# Fitting a helical minibinder to a greasy patch with an acidic rim

How do you cover an oily surface without stranding the charged groups beside it? This site, on a phosphopantetheine-binding protein from Kitasatospora, presents methionines, valines, leucines and a phenylalanine, bordered by the carboxylates of E56, E57 and D65. A binder has to match the nonpolar shape and compensate any polar group it takes away from water.

Target sequence: MTLESDTTPPWDAAFEDLLRGAVEDLPAGPALHADFDLQAAGLNSMRMVVLLTHIEERYGLVFPDEYLALETFASPGTLWQALVTIGGTG

Starting binder, 64 residues: PSEDEREIEELRRRLEEIFERRDDELARRIRSPYRLLKEQYPEMGDQGEEIKAFLRRLLERLEQ

Structure prediction before any mutation:
């Protein structure tokens, strides 16, 4: 019987580096789950805006208005999925 | 209105005027974080100096 589990995060190292620059109290890499509550960990409104700026610069994209909401920045998973959808690399 | 609110409103007004005239790639890249910040105003509390510094940086990028 083979049991396979993929705990590798869907995002790349550059994305994780941007998150860690915006939020200081993130758990260590394996514990940073896709549903981790970024706002409870200190991603306040100003840090969120700065993070958006860095993401747009790093990935060469512009978030549409519909993605400019608190829920987009709720977790690494929601933010990464938005980035993938906007960038069309999905 | 406080002194911070007045200054923030003036900075916002300058940015809004630029966005009405420009729709190039630089303007669109700066408009996104500006619009997110605008949505967050009621929740930012006493972050007036950080907001002003951020808005000034946006203007500098547009006016260089």
């Amino acid at each position: 019987m083979t049991l396979e589990s993929d705990t590798t995060p869907p995002w790349d190292a550059a994305f994780e580096d941007l998150l860690r620059g915006a939020v200081e109290d993130l758990p260590a890499g394996p514990a940073l789950h896709a549903d981790f509550d970024l706002q409870a960990a200190g991603l306040n409104s100003m840090r969120m805006v700065v993070l958006l700026t860095h993401i747009e610069e790093r990935y060469g994209l512009v978030f549409p208005d519909e993605y400019l909401a608190l829920e987009t920045f709720a977790s690494p998973g929601t933010l990464w999925q938005a980035l993938v959808t906007i960038g069309g690399t999905g | 209105p406080s002194e911070d609110e007045r200054e923030i409103e003036e900075l916002r007004r300058r940015l809004e005027e630029i966005f009405e005239r420009r729709d190039d790639e630089l303007a669109r890249r700066i408009r996104s974080p500006y619009r997110l910040l605008k949505e967050q105003y009621p929740e930012m509390g006493d972050q007036g100096e950080e907001i002003k510094a951020f808005l000034r940086r946006l203007l500098e990028r547009l006016e260089q």

At the start, binder L36 on helix 2 sits among target M48, V49, L52, L68 and F73, while binder M44, E50 and F54 gather around target M46. Each round mutates the best design so far and is compared with it. All structures and binding effects here are computed, not measured, and may be mistaken.

## Round 1

S32->Y/E39->V is predicted to be damaging. Binder S32, on helix 2, hydrogen-bonds to target E56, whereas binder E39 has no lasting partner. The variant cannot be placed reliably on the target. A tyrosine ring may be too big for the serine's spot, though the valine could also contribute.

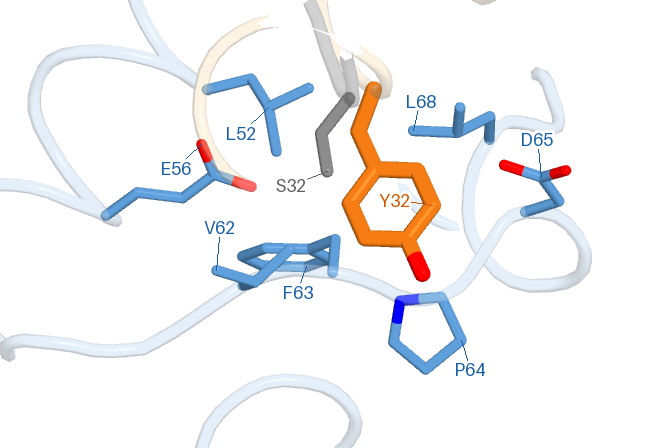
S32->Y near target E56 and F63, with the old side chain gray, the new one orange and target residues blue. Dashes in these pictures mark polar contacts in a single prediction; some don't hold up in repeat predictions, and the text doesn't count them.

## Round 2

With F54->Y/R61->K, predicted binding is weaker. On binder helix 3, F54 rests against target M46, V49 and V50, and R61 forms a salt bridge with target E57. No trustworthy complex emerges after the change. Plausibly the added hydroxyl is unwelcome among nonpolar groups, or the shorter lysine reaches the acid less well.

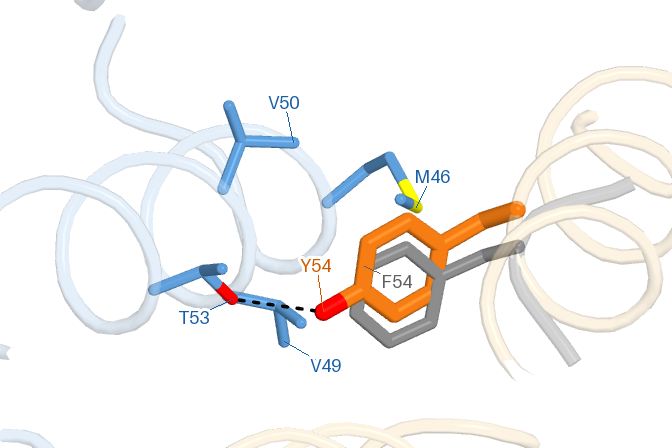
F54->Y with target M46, V49, V50 and T53.

## Round 3

R31->E/L58->M is predicted to impair binding. Neither binder residue, on helices 2 and 3 respectively, holds a steady target contact, and the variant's placement is uncertain, so contacts offer no explanation. One guess is that reversing a positive charge suits this acidic target poorly.

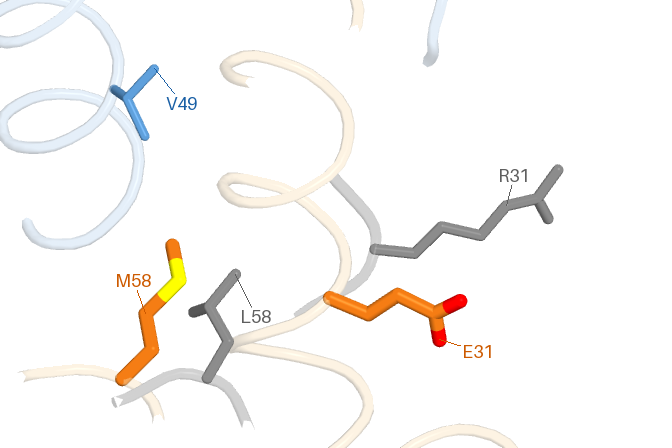
R31->E/L58->M with target V49.

## Round 4

R28->L/Q40->M, both on helix 2, is predicted to be tolerated. Binder position 28 only grazes target V62 either way. Binder M40 lies against target S45 and L70 as the glutamine does, but gives up its hydrogen bond to S45, and binder F54 slips off target V50. Nonpolar contact may be enough at position 40. With no gain, the starting design stays.

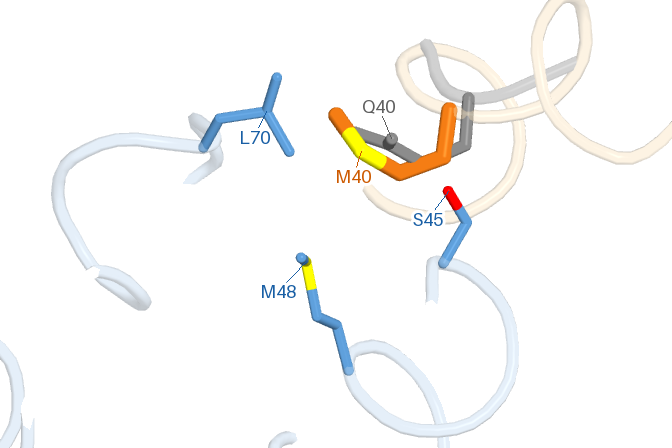
Q40->M with target S45, M48 and L70.

## Round 5

Computed binding goes up sharply with R12->M/E39->R. Binder position 12, on helix 1, makes no steady target contact before or after. Position 39 goes from having no partner to forming a salt bridge with target D65 and hydrogen bonds to the backbone of target D65 and L68. Binder R35 also settles against that L68.

Arginine's long, positive side chain can serve a carboxylate and backbone carbonyls together, where glutamate would be repelled. It is the likely source of the gain, although it is not tested alone. Both mutations carry forward.

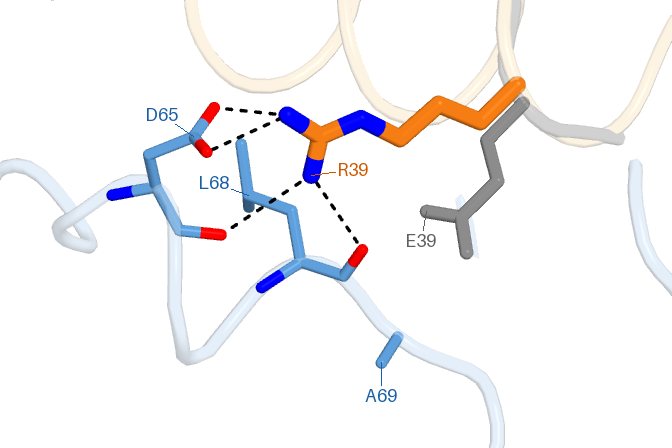
E39->R with target D65, L68 and A69.

## Round 6

P33->Y/L36->F is expected to give a much weaker binder. On helix 2, Y33 extends the proline's contact with target L52 to T53 and E56, hydrogen-bonding to the latter. But F36 loses the leucine's hold on target L52. Binder S32 trades its bonds to target E56 and the F63 backbone for one to D65, and binder R35 leaves target L68. The rings seem to gain surface at the cost of proper seating.

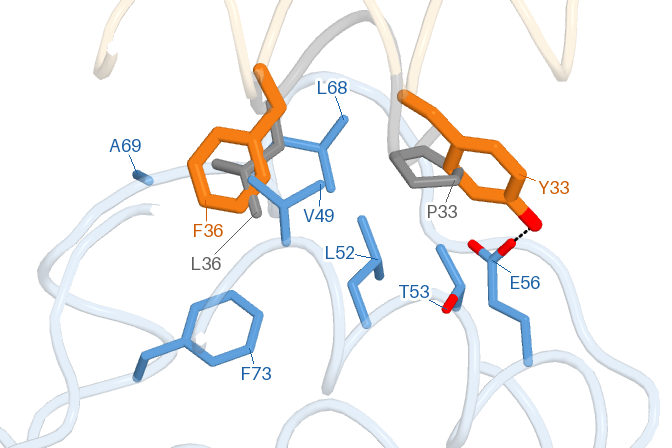
P33->Y/L36->F with target V49, L52, E56, L68 and F73.

## Round 7

S32->K/P33->I is predicted to be severely damaging. Binder S32 bonds to both target E56 and the backbone of F63, while P33 nestles against target L52. The variant finds no dependable arrangement on the target. Lysine looks attractive beside an acid, but this stretch of helix 2 may need compact residues more than extra charge.

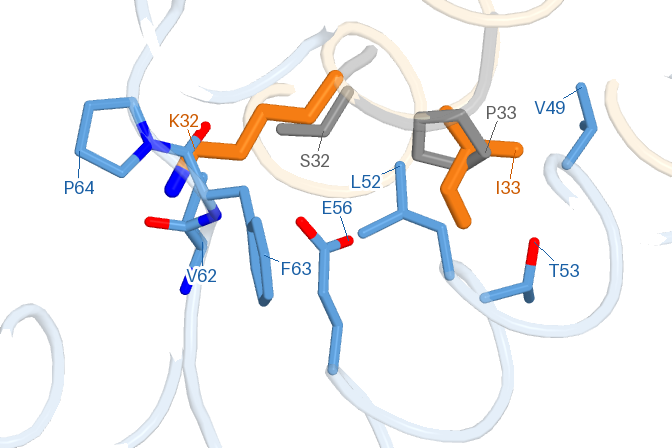
S32->K/P33->I laid onto the earlier design's pose, with target L52, E56 and F63.

## Round 8

For S32->V/P33->Y, predicted binding is weaker. Valine has no hydroxyl to make the serine's bonds and merely brushes target L68. Binder Y33 again reaches target L52, T53 and E56, and binder R29 takes up polar contacts with target E56 and the F63 backbone. Meanwhile binder L36 loses target M48 and L52, and binder R35 loses L68. New contacts at the rim apparently cannot repay a loosened center.

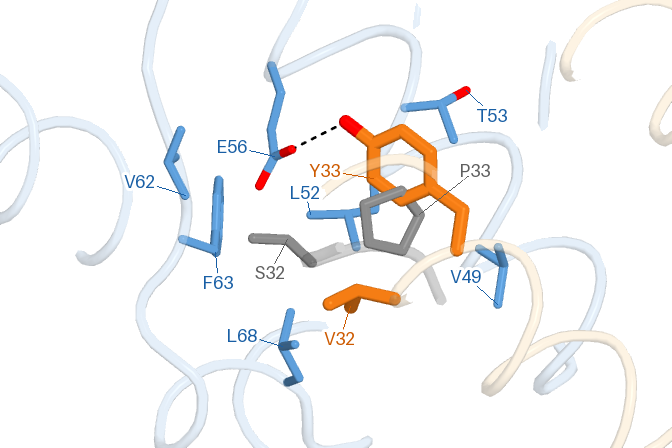
S32->V/P33->Y with target L52, T53, E56 and F63.

## Round 9

L36->M/Q40->M is predicted to impair binding greatly. Binder M36 keeps most of the leucine's neighbors but misses target L68, as does binder R35. M40 again lacks the hydrogen bond to target S45. Since Q40->M is tolerated in round 4, albeit in a different background, suspicion falls on position 36, where a flexible, unbranched chain may fill the hollow less well.

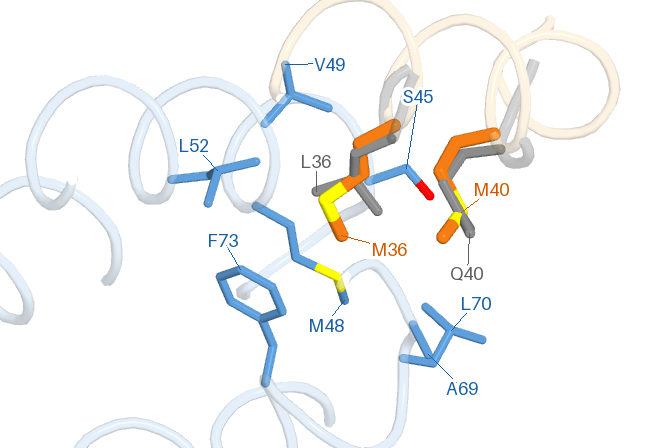
L36->M/Q40->M with target S45, M48, L52, L70 and F73.

## Round 10

Computed binding goes down steeply with R28->W/S32->D, and the complex is too uncertain to read. Binder R28 has only a glancing contact with target V62, so S32 has more to lose. Aspartate there would likely face target E56 with a like charge and no hydrogen to donate, though the bulky tryptophan may add to the harm.

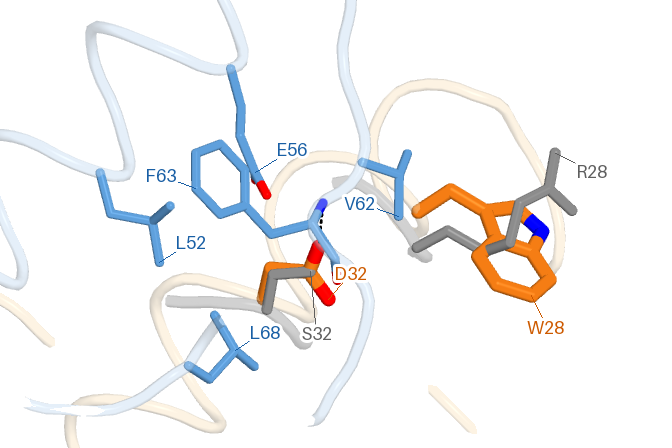
R28->W/S32->D with target E56, V62 and F63.

## Round 11

E9->A/D46->G is predicted to be advantageous. Binder position 9 is on helix 1 and position 46 is in the loop between helices 2 and 3. Neither engages the target before or after, so contacts do not account for the gain. Removing negative charge may help against an acidic target, or glycine may ease the turn. This becomes the best design so far.

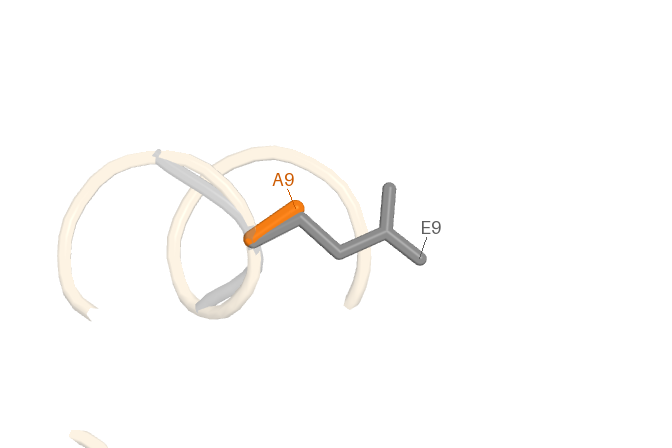
E9->A, with no target residue close enough to draw.

## Round 12

M44->F/R61->F is expected to make a far weaker binder. M44, in the binder loop, lies against target S45 and M46, while binder R61 by now just skims target T53. Neither phenylalanine finds a steady contact, and binder R35 comes off target L68. The methionine is the more obvious loss, as its pliable chain may follow a surface that a rigid ring cannot.

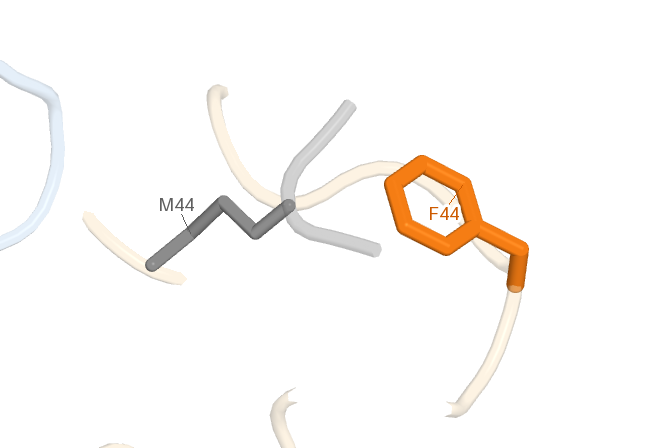
M44->F, with the old binder laid onto the new pose and no target residue near enough to draw.

## Round 13

With M44->P/E50->Q, predicted binding is much weaker. Proline loses the contacts with target S45 and M46, and Q50 on helix 3 scarcely reaches M46, which the glutamate leans on. Elsewhere, binder R29 leaves target E56, binder F54 leaves target V50, and binder Q40 loses its hydrogen bond to target S45. Such scattered losses suggest a shifted binder, perhaps because proline constrains the loop.

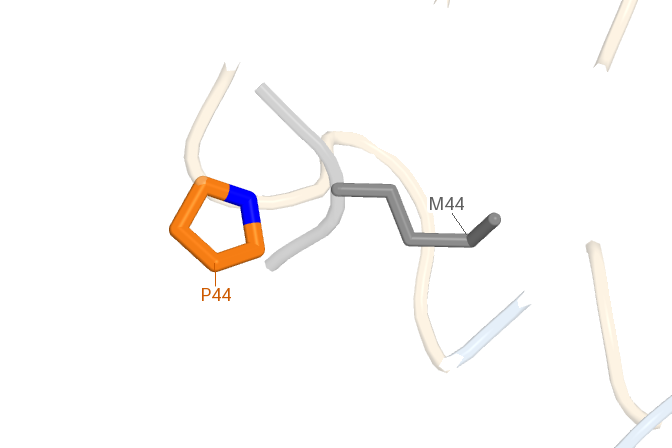
M44->P, with the old binder laid onto the new pose and no target residue within drawing range.

## Round 14

R39->Q/E50->L is predicted to impair binding. Binder Q39 keeps the hydrogen bond to the target L68 backbone but loses both the salt bridge and the backbone bond to D65. Binder L50, though greasier than glutamate, hardly meets target M46, and binder R35 loses target L68. A neutral amide appears to do only part of the arginine's job.

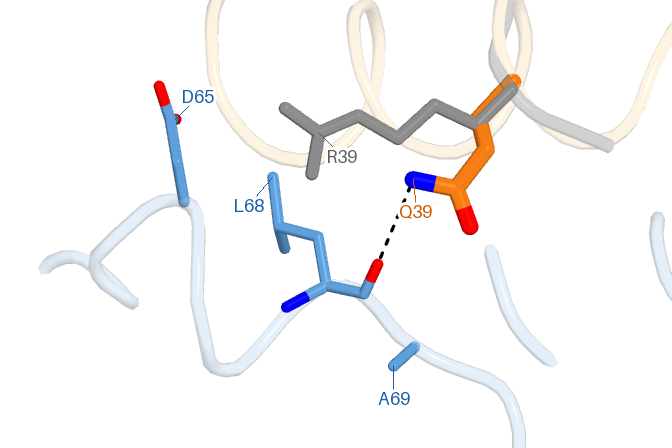
R39->Q with target D65, L68 and A69.

## Round 15

P33->R/P42->A is predicted to be highly damaging, and no credible docking results. Binder P33 now fits against target L52 and T53, whereas P42, at the end of helix 2, has no steady partner. A long, charged arginine may not fit the small contact at position 33, and losing either proline could alter the binder's shape.

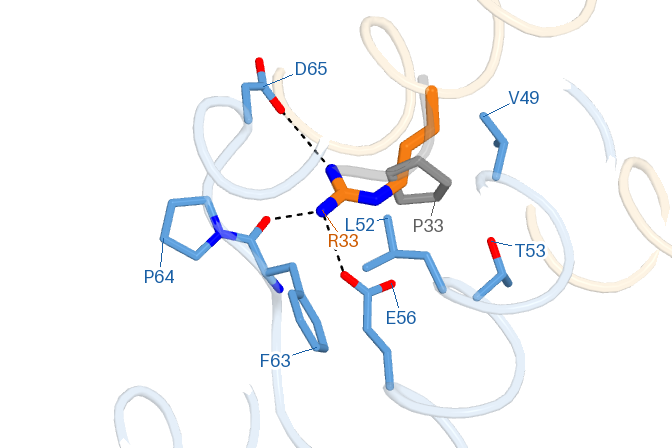
P33->R with target L52, T53 and E56.

## Round 16

Computed binding goes down drastically with L36->I/I51->L, and the binder's position becomes unclear. The swap alters only side-chain branching. Binder I51, on helix 3, makes just a faint contact with target M46, but L36 fills the main hydrophobic hollow. Isoleucine branches next to the backbone, so, together with the phenylalanine and methionine results, this suggests that shape matters here beyond greasiness.

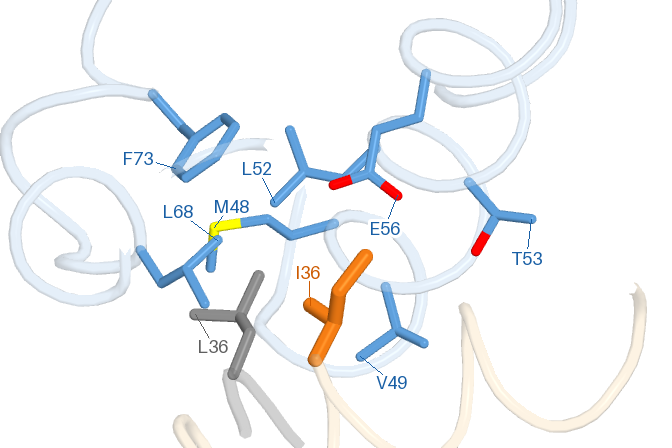
L36->I with target M48, V49, L52, L68 and F73.

## Round 17

R29->F/R39->A is expected to yield a much weaker binder. On helix 2, F29 widens the arginine's contact with target E56 to include E57 and V62. A39, however, loses every bond to target D65 and L68, and binder R35 also parts from L68. Laying a ring over the acidic rim seems a poor exchange for that polar network.

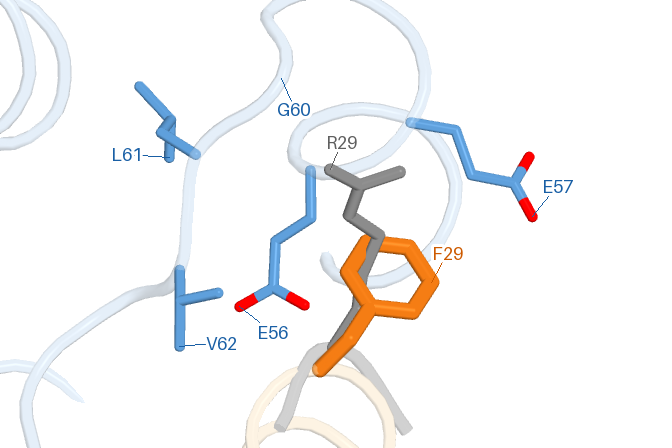
R29->F with target E56, E57 and V62.

## Round 18

For R29->D/R39->A, predicted binding is again far weaker. Binder D29 makes no steady contact, as might be expected of an acid near target E56, and A39 only brushes target L68. Binder P33 loses target L52, and binder R35 loses L68. Very different residues at position 29 give similar outcomes, which points to the shared R39->A, though both rounds also remove R29.

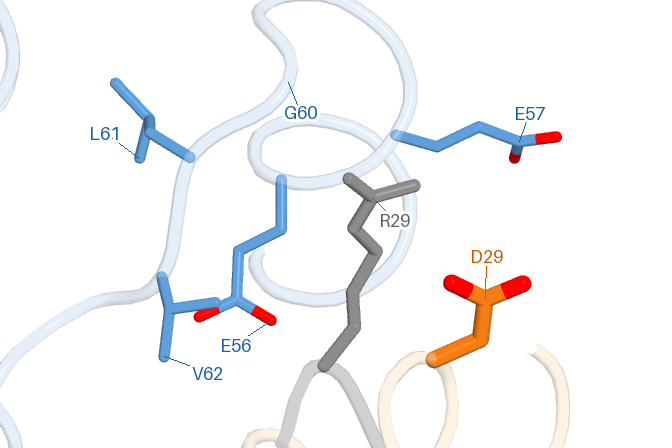
R29->D with target E56, E57 and V62.

## Round 19

Q47->M/L58->M is predicted to improve binding. In the binder loop, Q47 only skirts target N44 and M46, while M47 settles against both, plausibly covering more of the nonpolar M46 side chain. Position 58 remains without a steady target contact, so M47 is the likelier contributor. Binder R35 loses target L68 here too, suggesting that this contact is dispensable. Both mutations are kept.

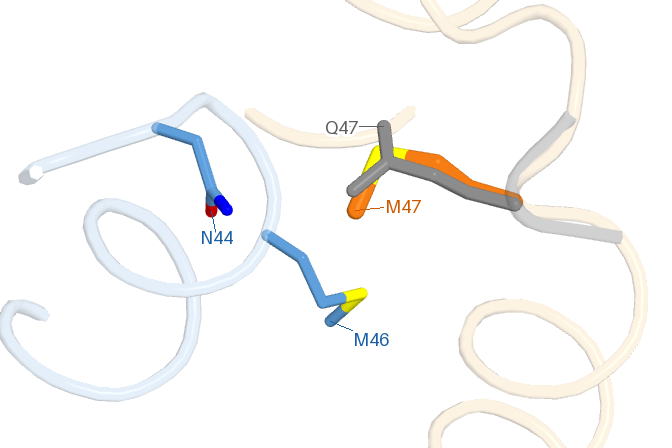
Q47->M with target N44 and M46.

## What the target wants

The best design overall comes from round 19 and carries E9->A/R12->M/E39->R/D46->G/Q47->M/L58->M. Its predicted binding is far stronger than the start's, with a confidently modelled interface.

Final binder: PSEDEREIAELMRRLEEIFERRDDELARRIRSPYRLLKRQYPEMGGMGEEIKAFLRRMLERLEQ

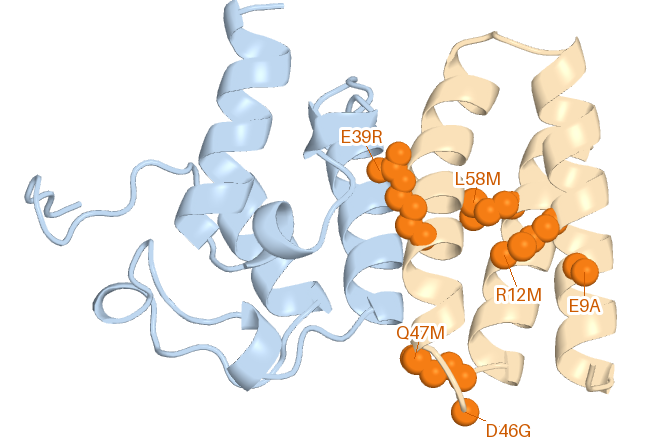
The whole final complex, target pale blue and binder pale orange, with side chains that differ from the start as orange spheres.

Because mutations come in pairs, individual preferences are inferences. At the center, the predictions favor leucine at binder position 36, among target M48, V49, L52, L68 and F73, with binder L37 against target V49. Nearby they favor compact residues: serine at 32 to bond with target E56 and the F63 backbone, and proline at 33 against target L52 and T53.

At the rim, they favor arginine at 39, which joins binder R35 on target D65 and also bonds to the target backbone. Around target M46, they favor flexible methionines at 44 and 47, with binder E50 and F54 retained. Position 40 appears to accept glutamine or methionine.

The predictions argue against enlarging 32 or 33, reshaping 36, shortening and neutralizing 39, putting a ring at 44, or placing acids opposite target E56. Extra contacts at the edge do not seem worth disturbing the central leucine or the arginine's grip on the rim.